Interviewer: The target is dihydroneopterin aldolase from Alphaproteobacteria.

Target sequence: MADTQTISLSDIPVRLALGVPEAERARLQDVLVSLSLTVEAPPSPTRDDLAQTIDYDAIIHFLHDGLPAEGPIQLIETVADRIAAFVLSLSARIEAVEVRVKKPSVLAAPAMVSVSLTRHADPARRRQGLSIAEGGR

Starting minibinder: MSIEELAKKILDLLEEKGLIELSEKTYPIVLDAIIDILKEYGPPEEIVKAKDNVVIAKMKDGTYLSIHLYKSKRSGRVTLAAYSMPPENQ

This is the structural model for those sequences.
């Protein structure tokens, strides 16, 4: 097994049109998104090199601009699923992502409702990515 | 062609064409180029959205392809990322 890194982004505020009732979905809500990425570690010793790291600015931009631009969403499970799919799309080096989405519960205020999703990269996608990197220089 | 390979192809072709300047003024040109590349390499059934930094395409198998562009503040590089969403009414 190769060494891995965990990269975490915690409690990122995201404004989304979210909810099953149309009235709830018609208004933007502040939800909190947390991520934990399991990433193939760079070779040791590591270099201080931006090319060796995951560009988590892309994740933040997606949460703040990209995901909201996709339109209203009913379920927080869908929010988590789209975030996981986006994160896995960024790099073949990402082996897994854990996404947690928290929002206020209207019914049980002041309680928060949350979903946690762990998604693993497709092994075929990872092998293909490694083959492309080896052959594509 | 996988979505990952398609995303790399699109970004490579955009760079070749010099279409990686991202702003309100350039987004329409860049998004049109993305759509043209999609039509060549993986023609969609319909372009559902093409505005700002996002293209959403309904593919012939009923899935949706979501394509996102942004310029990284850390590296200054343009990133293109793509992922699929499931069909409506599964």

All structures and binding effects here are computed, not measured.

Round one is K49R+R74L+S84V+M85L. Binder K49 and R74 hydrogen-bond to the target's A69 and Y56/D57 respectively, M85 rests on target R82, and S84 has no regular partner. What happens?

Designer: Predicted affinity is lower, and the model cannot place the variant reliably. Removing a positive charge near target D57 may contribute.

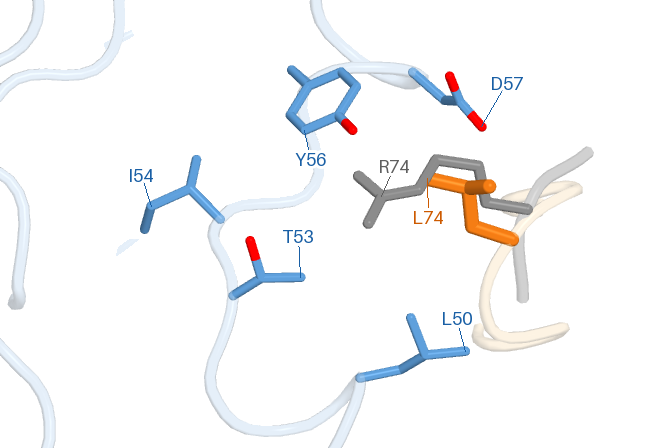
R74L near target Y56 and D57, with the old side chain gray, the new one orange and target residues blue. Here and below, any dashes link polar atoms that lie close in one sampled model; the discussion ignores those that don't recur across predictions.

Interviewer: What about A81G+M85I, in the binder's fourth strand? A81 sits against target F86, and M85 against target R82.

Designer: This is predicted to bind better and becomes the parent. The pose shifts: G81 grazes target F86, S89 and L90, I85 keeps the R82 contact, and binder R74 stops packing against target D57. Glycine may let the strand settle closer, though either substitution could be responsible.

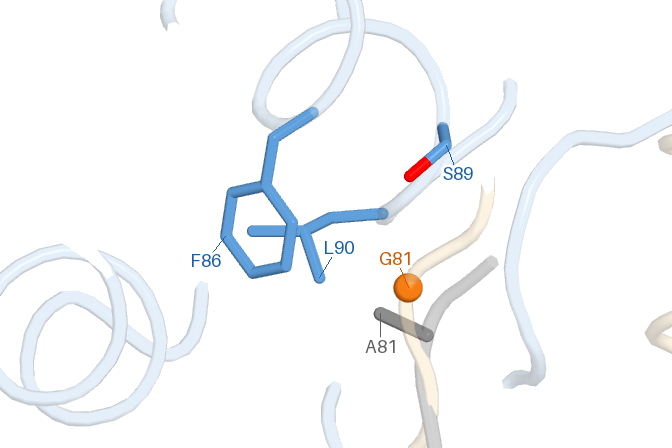
A81G beside target F86, S89 and L90.

Interviewer: Next comes R77L+Y83N. R77 has no consistent contact, while Y83 nestles among target F62, R82, A85 and F86 and hydrogen-bonds to target E70.

Designer: The pair is expected to reduce affinity sharply, leaving no dependable pose. Asparagine is probably too small and polar to replace a ring in that largely hydrophobic site.

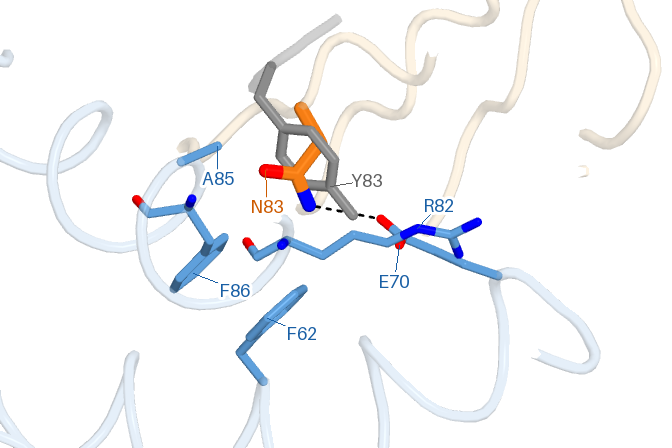
Y83N among target F62, E70, R82, A85 and F86.

Interviewer: And G81I+A82L? G81 skims target F86, S89 and L90, and A82's backbone hydrogen-bonds to S89.

Designer: By the model, it is far less likely to bind, and its placement is uncertain. Two bulkier side chains could push this strand off the target.

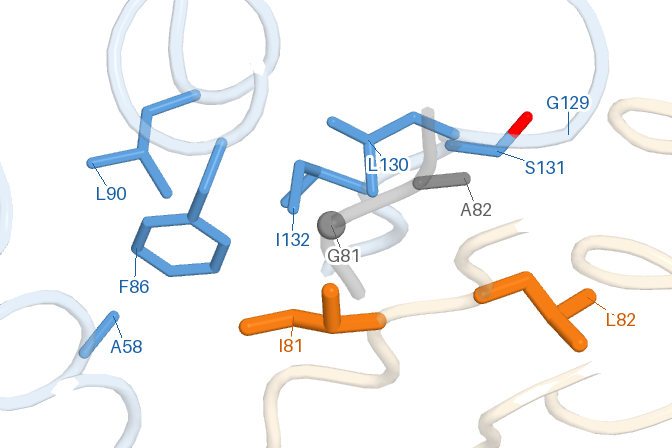
G81I+A82L near target F86, L90 and L130.

Interviewer: Take L11W+V54I+S66T+T79I. Binder S66 hydrogen-bonds to target E70, V54 brushes target A69, T79 brushes target D55 and A58, and L11 makes no lasting contact.

Designer: Predicted affinity falls steeply, with no settled complex. Tryptophan might disturb the binder's fold, or isoleucine suit D55 poorly, but the effects cannot be separated.

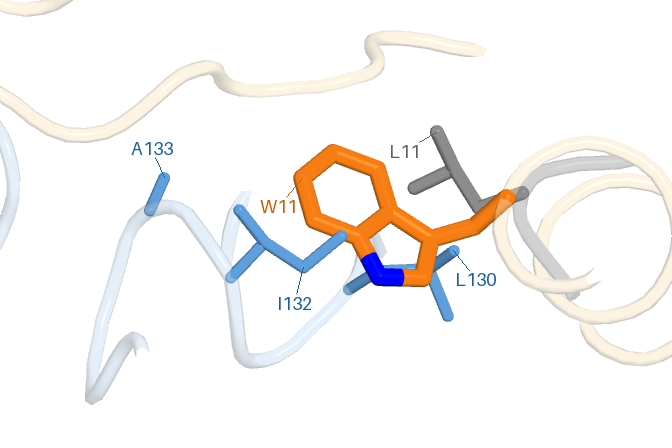
L11W overlaid on the parent's pose, near target L130, I132 and A133.

Interviewer: How does E4Y+G81N+A82L+I85E fare? E4 lies against target R125, G81 near target F86, A82 bonds to target S89, and I85 meets target R82.

Designer: It is predicted to bind much worse, without a trustworthy pose. Positions 81 and 82 again grow together, so crowding is plausible.

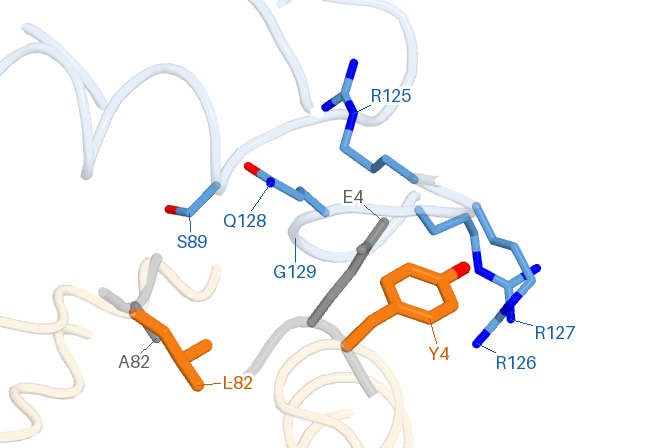
E4Y+A82L overlaid on the parent's pose, near target S89 and R125.

Interviewer: Consider E5G+D52E+H68F+A82D. Binder H68 contacts target F62 and G66 and hydrogen-bonds to E70. A82 bonds to target S89, D52 grazes target A69, and E5 has no steady partner.

Designer: Expected affinity is far lower, and the docking is unresolved. Phenylalanine cannot supply histidine's hydrogen bond, and aspartate may be hard to bury.

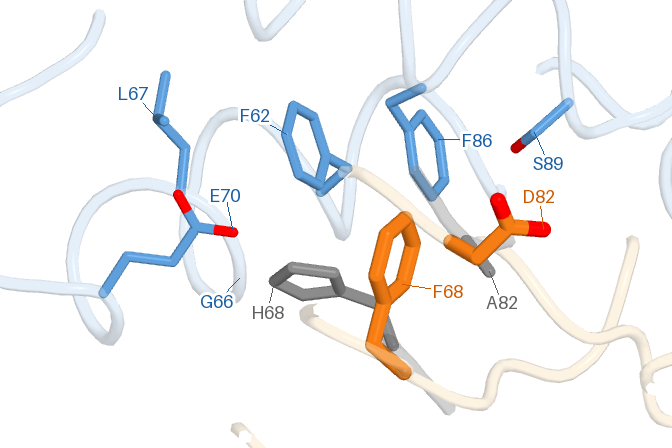
H68F+A82D overlaid on the parent's pose, near target F62, E70 and S89.

Interviewer: In L6I+K8E+L38I+G81S, three sites are helical positions without regular target contact, and G81 lightly touches target F86, S89 and L90. The result?

Designer: Binding is much less likely, by the model, which finds no convincing arrangement. Even serine may crowd position 81, although the helix changes could instead unsettle the fold.

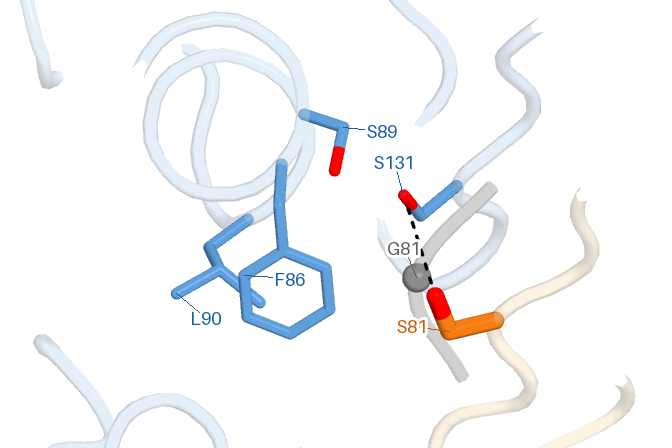
G81S beside target F86, S89 and L90.

Interviewer: What of K49L+Y83F? K49 bonds to target A69's backbone, and Y83 occupies the site by target F62 while bonding to E70.

Designer: Predicted affinity is about unchanged, so the parent stays. L49 loses contact. F83 lacks the hydrogen bond but packs against target F62, E70, R82 and A85, while binder T79 gains a bond to target D55. The ring seems to matter more than its hydroxyl.

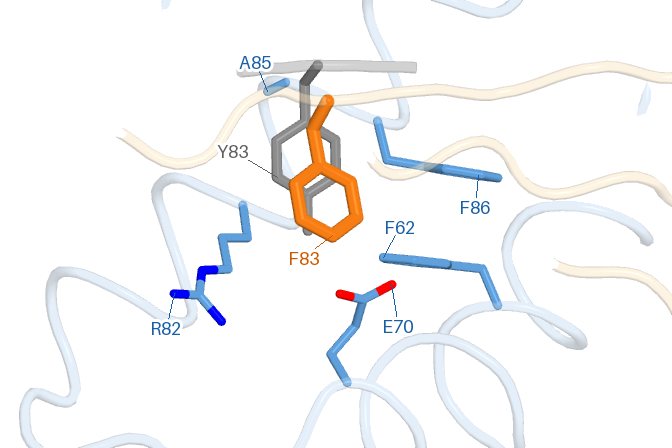
Y83F among target F62, E70, R82 and A85.

Interviewer: Now E5Q+S66L+K73F+R74K. Binder S66 bonds to target E70, K73 touches target D57, R74 touches target L50, and E5 lacks a stable contact.

Designer: These should greatly reduce predicted affinity, and no clear pose emerges. Hydrophobic replacements at 66 and 73 probably suit their acidic neighbours badly.

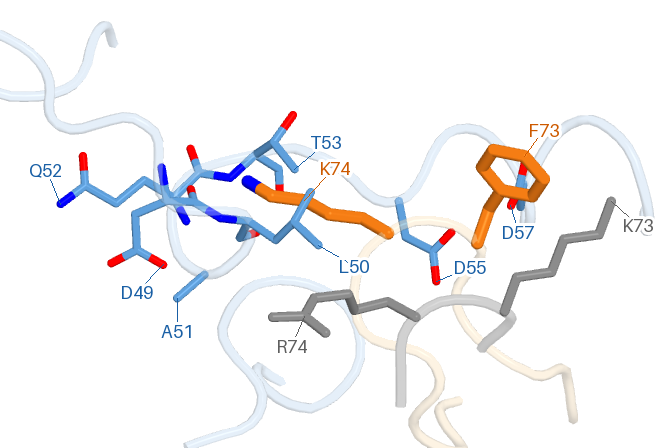
R74K+K73F overlaid on the parent's pose, near target L50 and D57.

Interviewer: And S2K+E24K+P28S+S84P, where none of the original residues consistently touches the target?

Designer: Predicted affinity is much higher, making this the parent. The new residues make no steady contact either, but the pose shifts. Binder S23 and T26 gain hydrogen bonds to target E134, while binder Y70 leaves target F86 and R74 leaves target L50. The benefit appears indirect, perhaps through reshaping the second helix or fourth strand, and cannot be assigned to one substitution.

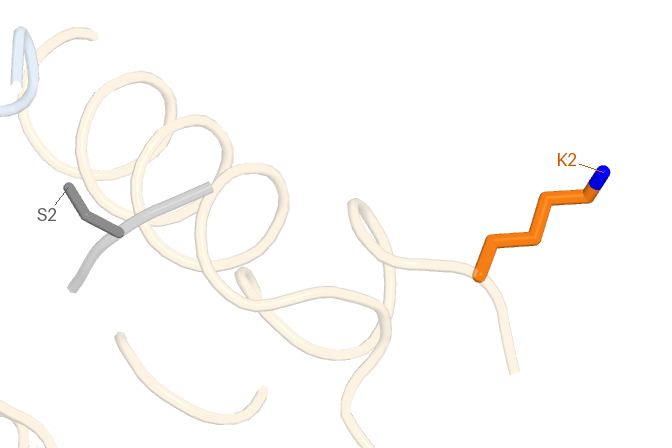
S2K, with the old binder overlaid on the new pose and no target residue close enough to draw.

Interviewer: What follows from T26D+K49R? T26 touches target I132 and bonds to E134, and K49 bonds to the backbone of target A69 and E70.

Designer: The variant is predicted to bind about equally well and is not kept. D26 retains I132, and R49 still bonds to A69. Binder positions 23, 26 and 71 lose their links to E134, possibly through charge repulsion, so those links seem dispensable here.

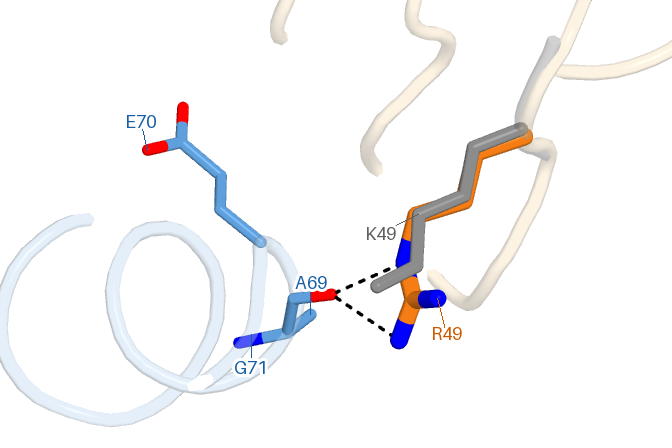
K49R beside target A69, E70 and G71.

Interviewer: Then I29E+V78I? I29 leans on target L130 and I132, and V78 pairs backbone to backbone with I132.

Designer: Expected affinity hardly moves, and the parent stands. E29 touches only I132, while I78 preserves the pairing and reaches target E134. A loss and a gain may cancel.

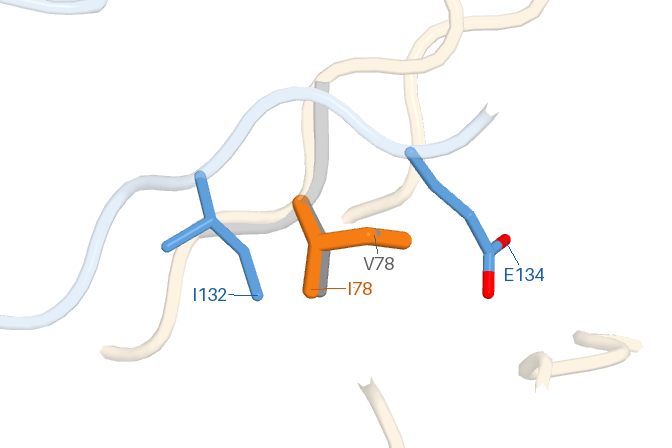
V78I beside target I132 and E134.

Interviewer: How about L22H+V78Y? L22 just reaches target E134, and V78 pairs with target I132.

Designer: This is predicted to bind worse. H22 has no regular contact, and Y78 keeps the pairing and packs against E134. Binder S72 and S75 gain contacts, but S23 and T26 lose their E134 bonds. Similar losses were tolerated earlier, so the contacts do not fully explain it.

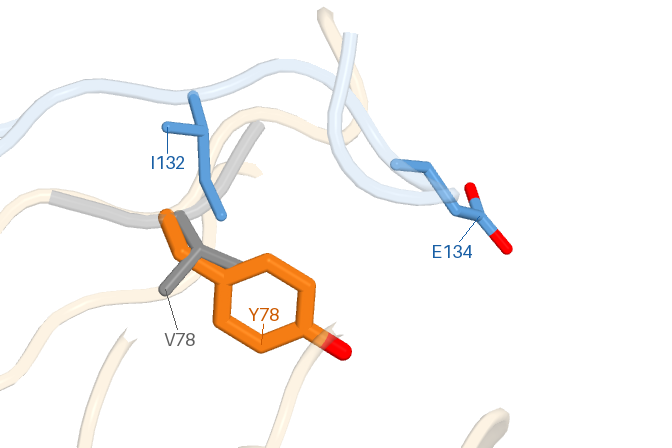
V78Y beside target I132 and E134.

Interviewer: In T79I+L80F, T79 hydrogen-bonds to target D55 and S131, while L80 packs and pairs with target L130. What changes?

Designer: Predicted affinity is far lower. Packing and backbone pairing persist at both sites, but I79 cannot make threonine's hydrogen bonds, likely leaving D55 poorly satisfied. Binder V30 also loses target L130, perhaps displaced by phenylalanine, and K49 and K71 lose polar contacts. Gains at binder R74 and S75 evidently do not compensate.

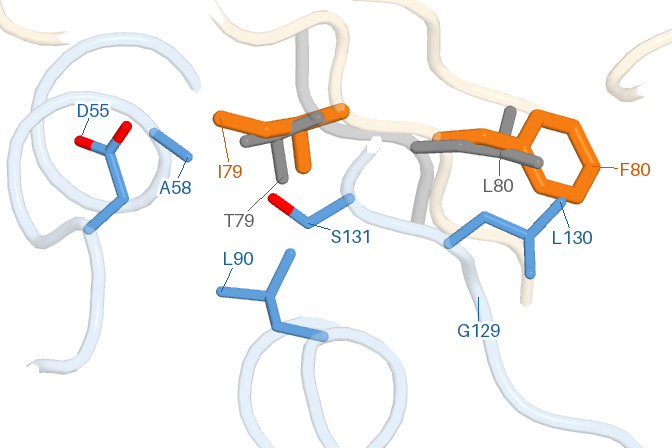
T79I+L80F near target D55, L130 and S131.

Interviewer: What about L22A+K51R+G81R+Y83F? L22 grazes target E134, K51 touches target A69, G81 skims target F86, and Y83 fills the site by target F62 and E70.

Designer: The model makes binding far less likely and gives no reliable pose. Since Y83F was tolerated earlier, the large arginine at 81 is a stronger suspect.

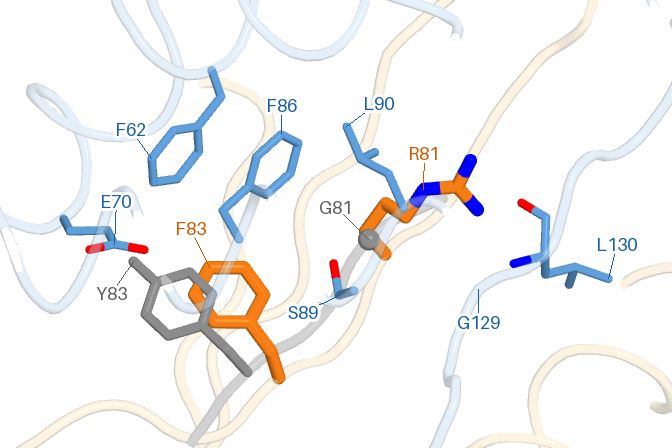
Y83F+G81R near target F62, E70, F86 and L90.

Interviewer: And S23H+H68I+T79H+Y83V? S23 bonds to target E134, T79 to target D55 and S131, and both H68 and Y83 to target E70 while packing against F62 and F86.

Designer: They are expected to reduce affinity severely, leaving the orientation undetermined. Removing both rings probably empties the hydrophobic site and strips E70 of two partners.

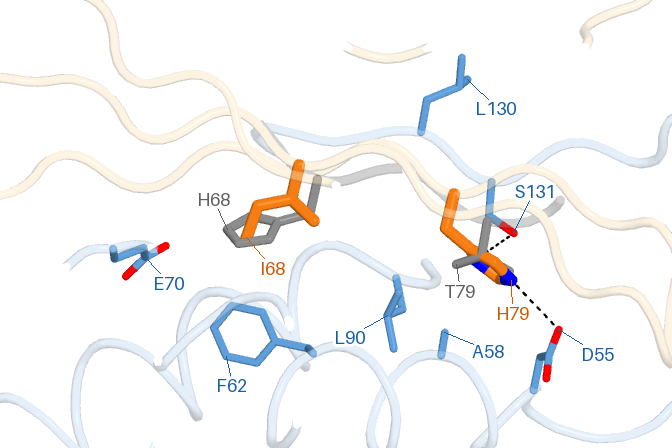
T79H+H68I near target D55, F62, E70 and S131.

Interviewer: Take G76F+R77E. G76 pairs with target E134's backbone. R77 now bonds to target S131 and the backbone of L50 and T53, and lies against D55.

Designer: This is predicted to bind far worse, with no credible complex. Glutamate may repel D55, and phenylalanine may obstruct strand pairing.

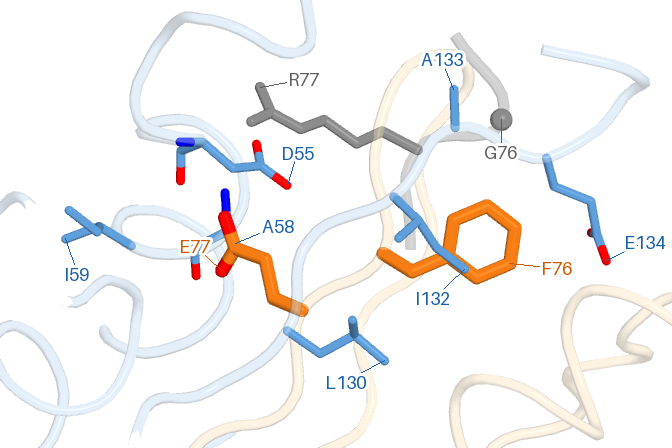
R77E+G76F overlaid on the parent's pose, near target D55 and E134.

Interviewer: Which design is best overall?

Designer: The one carrying A81G+M85I and S2K+E24K+P28S+S84P. Its predicted affinity is far above the starting design's, with a confidently modelled interface.

Final sequence: MKIEELAKKILDLLEEKGLIELSKKTYSIVLDAIIDILKEYGPPEEIVKAKDNVVIAKMKDGTYLSIHLYKSKRSGRVTLGAYPIPPENQ

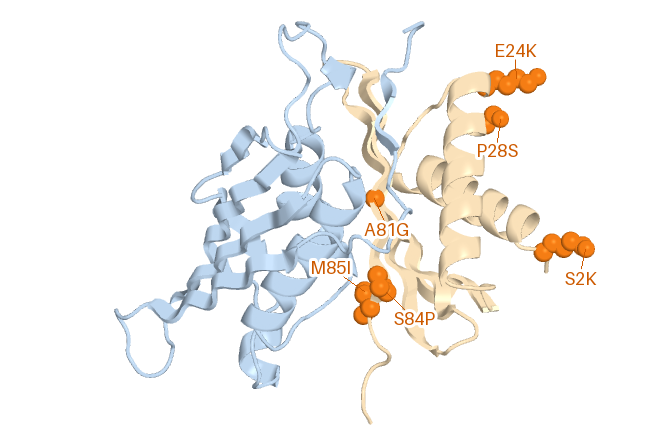
The final complex, target pale blue and binder pale orange, with changed side chains as orange spheres.

Interviewer: What does this target want from a binder?

Designer: The predictions favor a strand whose positions 76, 78 and 80 pair with target E134, I132 and L130, backed by hydrophobic helix residues such as V30 and A33. They favor an aromatic ring at binder 83 against target F62 and F86, with S66 and H68 hydrogen-bonding to target E70. Around the target's acidic D55 and D57, they favor positive or hydrogen-bonding side chains: binder R74, R77 and T79. Small residues suit binder 76, 81 and 82, while 49 is permissive.

They disfavor bulk at those small positions, losing the ring at 83, and hydrophobic or acidic replacements facing D55. Because every substitution came with others, these preferences remain inferences.